The binder covers a mixed surface on a bacterial polymerase nucleotidyl transferase domain-containing protein: a largely hydrophobic helix face, the strands beside it, and loops bearing acidic side chains.

Target sequence: MDNPNLTKNQKAALQGYLGILQRNYQDKILQVVLFGSVARGECDQESDIDLLVVLKNGDRRLRDEISMASFDLILKYDVILSPMVMDRETYEWHKRYKDPLYNSIKKDGIDLWMKR

Starting antibody Fv: VH: EVKLQESGGGLVQPGGSLKLSCATSGFTFKRAAMYWVRQTPEKRLEWVAYINHYGNFIYYPDTVKGRFTISRDNAKNTLYLQMSRLKSEDTAMYYCARVRGRVGLDYWGQGTTVTVSS VL: DIVLTQSPSSLSASLGDTITITCHASQNGSAIHSWYQQKPGNIPKLLIYKNSNLHTGVPSRFSGSGSGTGFTLTISSLQPEDIATYYCQQLFRPAITFGGGTKLEIK

Computed backbone of the complex, before any changes:
């Protein structure tokens, strides 16, 4: 991921997290989308790296594992990395109701995931 | 000015329930991860619950897992702790606290006392 | 489970002294430590974050150091307002662990 406004540590953390997802959870993940201020290019070193992670079939244990994995990168690179992990059914409800999350993803979201 | 104010504490019998609230202002609550931390009568500090800013990742120490439920209402800028099956060892001052990224607990509330006695 | 062993549990010192409080983790955790001050009758307040950084408004006579499993809070030129209990904390997210505290008295 090359975002010219990200610090070296932010880039490393994002790449490291995506690497964990690809190595360990690739068959479980439908989509990963960068959103929020980083996706809009309105970021600095204290900005959250907001990621939507949509699971093909979700259970609570899997959502927790994927969320927990982000803490290793947060600590290693001293950044703010904020995954929002949900299953496909939950994300489809956001799409159906066109709520603020969905509108943000549609307007500014950057797809970081290899499509199937 | 950042403000955190807990409420809902009180005296309760063992096995009872209480719901604590933490009203917040002066910061963007929906962007902050939150903890509940308690201080025992022996002055020991213990974390009790964690919730991320989205409210979709929650974690507890084993001592309270299954008995306590953390939740948040980002529209009302309020954090909650539902406590059930209370034990005497749950007697403590309960604080809500903000986590800012990788910085520790930078703002604490004033606390609310929970006393569990037979 | 990480256990933080804080030493000493209590300490009596004179005004102007330099004192050191140590904190040892049972495992090499995140290596990120914070220190808190709790004055009598008050809530805990953040002093040091990310091992050695002073929180806003903390006098420079406070300093933090250490890495791995060993961490130190140093207070130089002790003042009357430094009467407090001091806690270390290791940040291993989402779990956090506190030391048992060091009660500081000044004579």

Binder residues carry H: or L: for the heavy or light chain, numbered sequentially along each, and target residues have no prefix. Every structure and effect here comes from computational prediction, not measurement. Each step is compared with the parent sequence, the best design so far.

## Step 1: H:N56

Does H:N56D favour binding or disfavour it? It favours it, in the prediction, and joins the parent sequence. This CDR-H2 asparagine hydrogen-bonds to the backbone of V85, on a target strand. Aspartate keeps that bond and also rests against M84, while H:Y54 gains contact with F35. A carboxylate may simply be the better acceptor here.

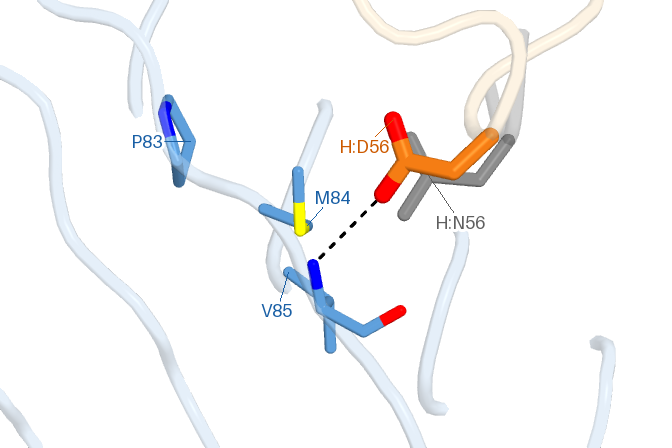
H:N56D beside P83, M84 and V85, with the old side chain gray, the new one orange and target residues blue. Dashes in these pictures mark polar contacts in a single prediction; the text counts only contacts that most of the models share.

## Step 2: H:R100 and L:S30

Any binding penalty from H:R100G/L:S30P? Yes, a large predicted one, so the parent sequence stands. Beforehand, the CDR-H3 arginine has no consistent target contact, and the CDR-L1 serine only grazes L75. Afterwards, the binder cannot be placed reliably. Those contacts explain little, but glycine loosens a backbone and proline restricts it, so either could distort its loop.

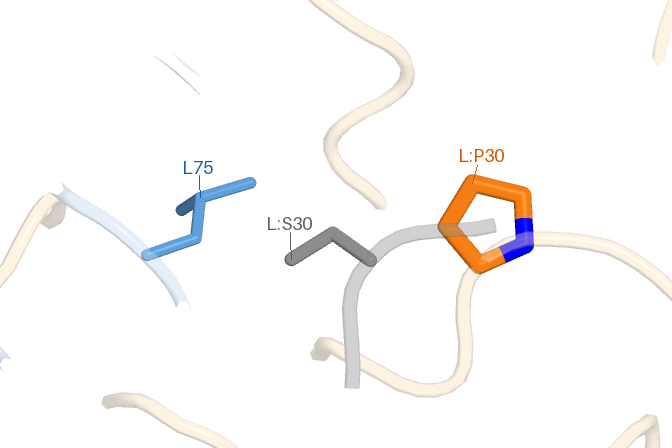
L:S30P beside the target's L75.

## Step 3: H:Y50 and L:P94

What's the verdict on H:Y50T/L:P94S? Unfavourable: modelled binding is far weaker, and both are dropped. In the parent sequence, the CDR-H2 tyrosine lies against F71 on the helix, and the CDR-L3 proline against M68 and F71. The variant has no dependable docking position. Small polar side chains probably cover this hydrophobic patch poorly, though we cannot apportion the blame.

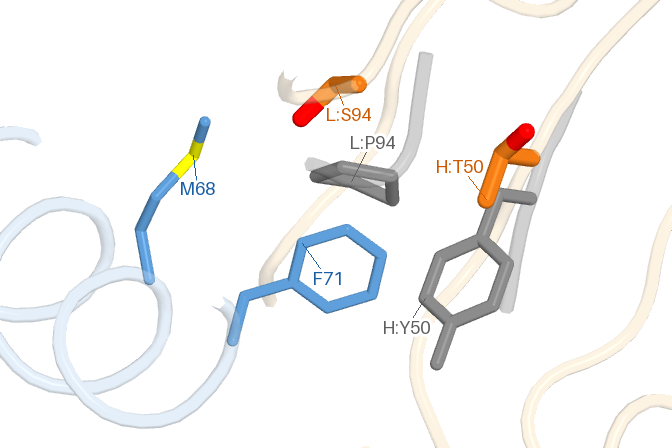
H:Y50T/L:P94S with M68 and F71.

## Step 4: H:H53

Does H:H53K help binding or hinder it? It is predicted to help, and we carry it forward. Histidine in CDR-H2 merely brushes D48, D50 and S82. Lysine forms salt bridges with both aspartates, while H:R31 gives up its bridge to D50. A longer, reliably positive side chain seems to suit this acidic pair.

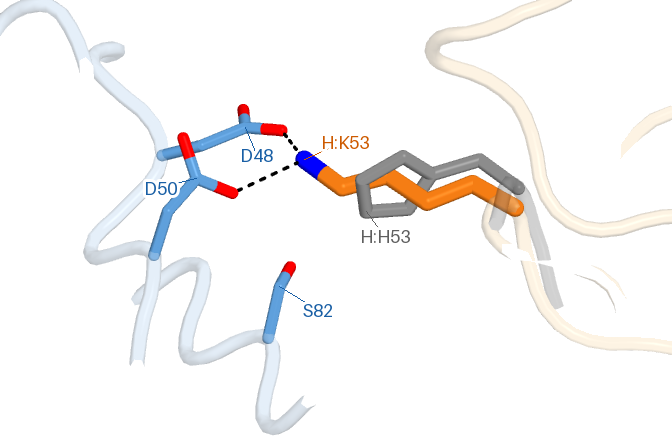
H:H53K with D48, D50 and S82.

## Step 5: H:K53 and H:R102

Is there a cost to H:K53D/H:R102I? Yes, a steep one in computed binding, and neither stays. H:D53 loses both salt bridges and, although it hydrogen-bonds to S37, sits near the like-charged D50. In CDR-H3, isoleucine gives up arginine's bridges to E46 and D78 and simply leans on D78 and I80. The binder also docks differently. Poorer charge pairing at either site could be responsible.

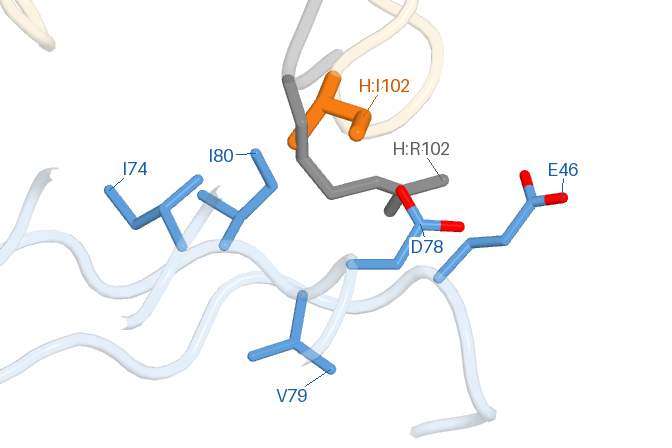
H:R102I with E46, I74, D78, V79 and I80.

## Step 6: H:K30

What should we make of H:K30S? It is neutral: expected binding is about the same, so lysine remains. Neither side chain at this CDR-H1 position steadily touches the target. Elsewhere, H:R31 regains its bridge to D50, and L:R93 trades M68 and its D72 salt bridge for F71, with no evident net benefit.

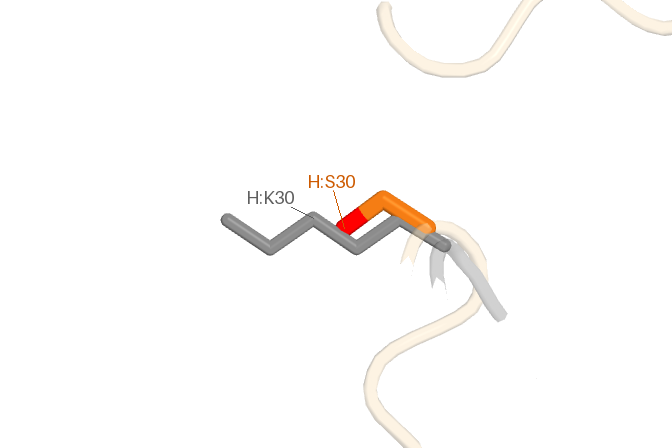
H:K30S, with no target residue near enough to draw.

## Step 7: H:Y54

Does H:Y54F strengthen binding or weaken it? Neither, the prediction suggests, and the parent sequence is unchanged. This CDR-H2 tyrosine nestles against F35, S82, P83 and M84, hydrogen-bonding to D50 and the S82 backbone. Phenylalanine loses those bonds but still touches all these residues, while L:R93 slips off M68. The hydroxyl appears dispensable.

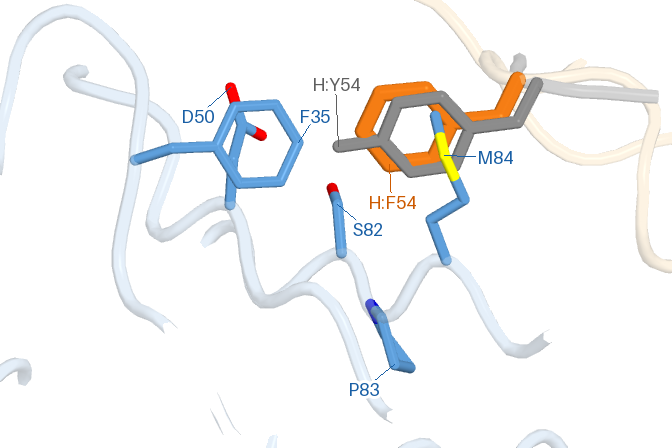
H:Y54F amid F35, D50, S82, P83 and M84.

## Step 8: H:Y54 and L:P94

Any penalty from H:Y54H/L:P94S? Yes, modelled binding weakens, and we discard the pair. Of tyrosine's partners, histidine retains only M84. Serine keeps proline's contact with F71 but loses M68, while L:R93 picks up F71. Both substitutions exchange hydrophobic surface for polarity, so either may contribute.

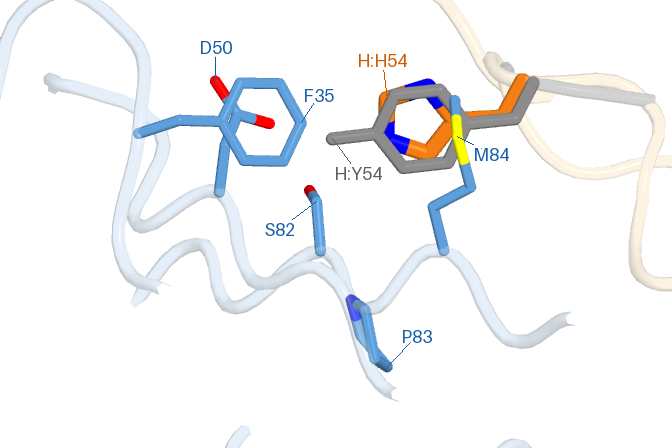
H:Y54H with F35, D50, S82, P83 and M84.

## Step 9: L:S30

What's the verdict on L:S30G? Neutral, with predicted binding essentially unchanged, so serine stays. Glycine loses only a glancing contact with L75. This side chain seems to matter little, which suggests that the loss in step 2 comes from introducing proline, from H:R100G, or from both.

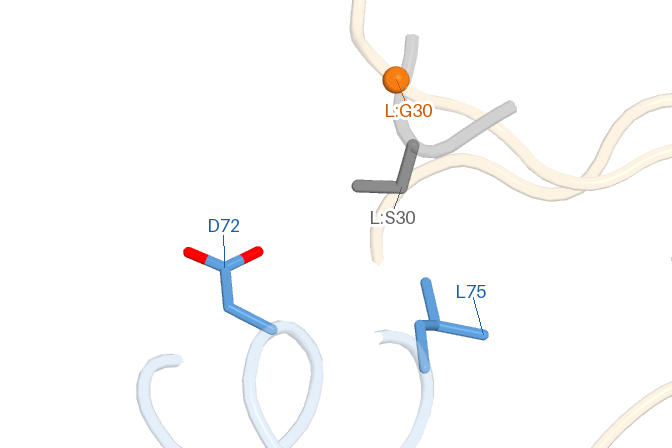
L:S30G near the target's D72 and L75.

## Step 10: H:Y54 and L:R93

Does H:Y54A/L:R93F favour binding or disfavour it? It strongly disfavours computed binding, and neither is kept. Alanine removes the ring lying against F35 and the strand. In CDR-L3, phenylalanine replaces an arginine that touches M68 and forms a salt bridge with D72. No trustworthy placement emerges, so we cannot read new contacts. The missing tyrosine ring is a plausible cause, but its effect is not isolated.

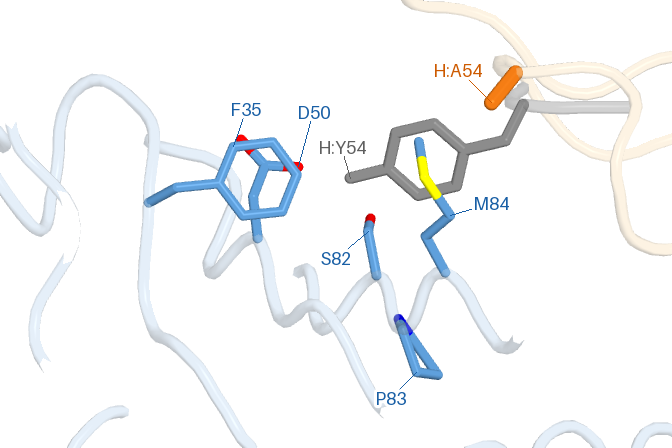
H:Y54A laid onto the parent sequence's pose, with F35, D50, S82, P83 and M84.

## Step 11: H:R102 and L:I32

Any binding penalty from H:R102T/L:I32Y? None; the prediction shows a bonus, and both enter the parent sequence. Threonine gives up arginine's salt bridges to E46 and D78, but fits against I74, L75 and D78 and hydrogen-bonds to D78. In CDR-L1, isoleucine rests on L75, whereas tyrosine only skims L75 and D78. Threonine's methyl and hydroxyl may suit this boundary between hydrophobic helix and acidic loop, but the credit belongs to the pair.

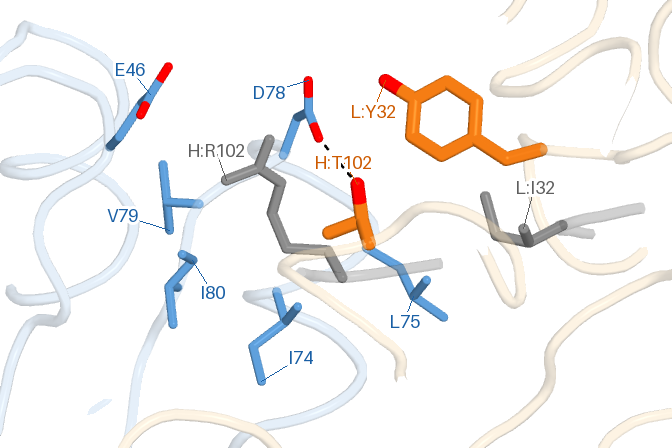
H:R102T/L:I32Y with the target's E46, I74, L75, D78, V79 and I80.

## Step 12: H:Y54 and L:R93

How does H:Y54F/L:R93Y fare? Favourably: predicted binding improves, and we keep both. Phenylalanine again preserves the ring's packing without its hydrogen bonds. L:Y93 exchanges arginine's contacts with M68 and D72 for F71 and L75, and H:R100 gains a hydrogen bond to the E46 backbone. Since H:Y54F alone is neutral in step 7, the new ring against the helix is the likelier cause, although the parent sequence has changed in between.

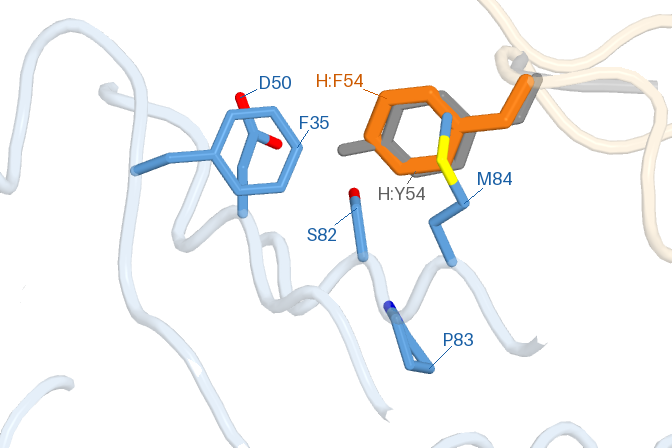
H:Y54F with F35, D50, S82, P83 and M84.

## Step 13: H:D56

Does H:D56V help binding or hinder it? It hinders modelled binding, so aspartate remains. Valine still touches M84, but its side chain cannot hydrogen-bond to the V85 backbone. H:R100 also loses its bond to E46, and L:L91 its contact with L75. Asparagine and aspartate both make the V85 bond, so this site appears to want an acceptor.

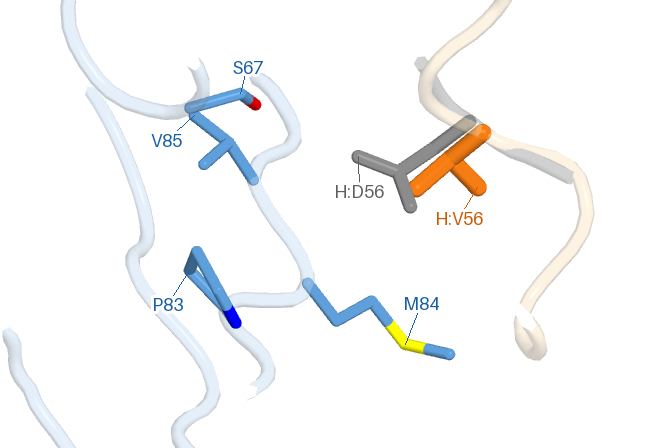
H:D56V with S67, P83, M84 and V85.

## Step 14: H:T102 and L:P94

Is there a price for H:T102M/L:P94L? Yes, predicted binding falls sharply, and neither is adopted. Methionine touches only I74, losing threonine's contact with L75 and its hydrogen bond to D78. Leucine meets F71 as proline does, but H:Y50 loses F71, L:Y93 loses L75, and H:R100 loses its E46 bond. Extra bulk at either site may displace neighbours.

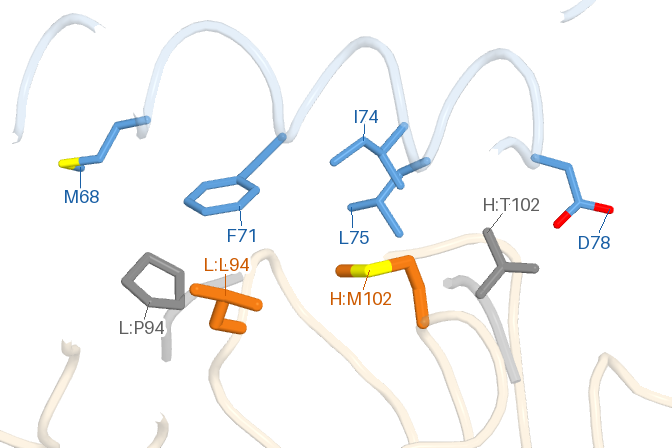
H:T102M/L:P94L with the target's M68, F71, I74, L75 and D78.

## What this target wants

The best design comes from step 12. It carries H:H53K/H:Y54F/H:N56D/H:R102T and L:I32Y/L:R93Y, and is predicted to bind far better than the start, with a confidently modelled interface.

Final sequence: VH: EVKLQESGGGLVQPGGSLKLSCATSGFTFKRAAMYWVRQTPEKRLEWVAYINKFGDFIYYPDTVKGRFTISRDNAKNTLYLQMSRLKSEDTAMYYCARVRGTVGLDYWGQGTTVTVSS VL: DIVLTQSPSSLSASLGDTITITCHASQNGSAYHSWYQQKPGNIPKLLIYKNSNLHTGVPSRFSGSGSGTGFTLTISSLQPEDIATYYCQQLFYPAITFGGGTKLEIK

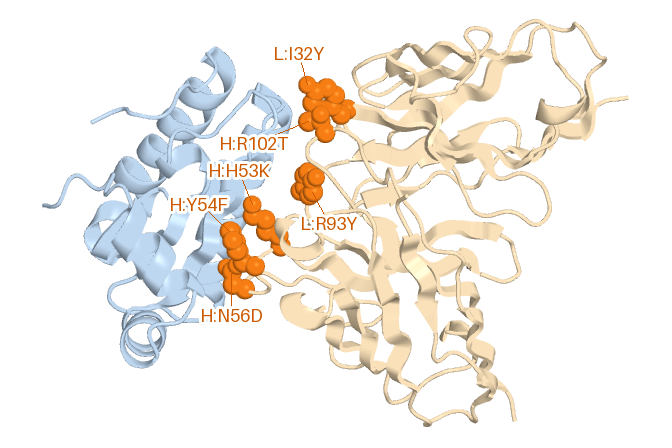
The final complex, with the target pale blue, the binder pale orange and side chains that differ from the start as orange spheres.

Along the strands, the predictions favour lysine at H:53 facing D48 and D50, phenylalanine or tyrosine at H:54 against F35 and S82 to M84, and aspartate at H:56 for the V85 backbone.

On the helix, they favour rings and hydrophobic packing. H:Y50, H:F57, L:Y93 and L:P94 gather around F71, while L:Y32, L:L91 and L:Y93 cover L75. At the acidic loops, H:R31 and H:R100 pair with D48, and L:K50 with D78, which also hydrogen-bonds to the compact H:T102. None of these helix and loop partners is varied alone, so their individual worth is less certain.

The predictions argue against losing the acceptor at H:56. On the evidence of paired substitutions only, they also discourage negative charge at H:53, alanine or histidine at H:54, isoleucine or methionine at H:102, glycine at H:100, proline at L:30, and replacing H:Y50 or L:P94.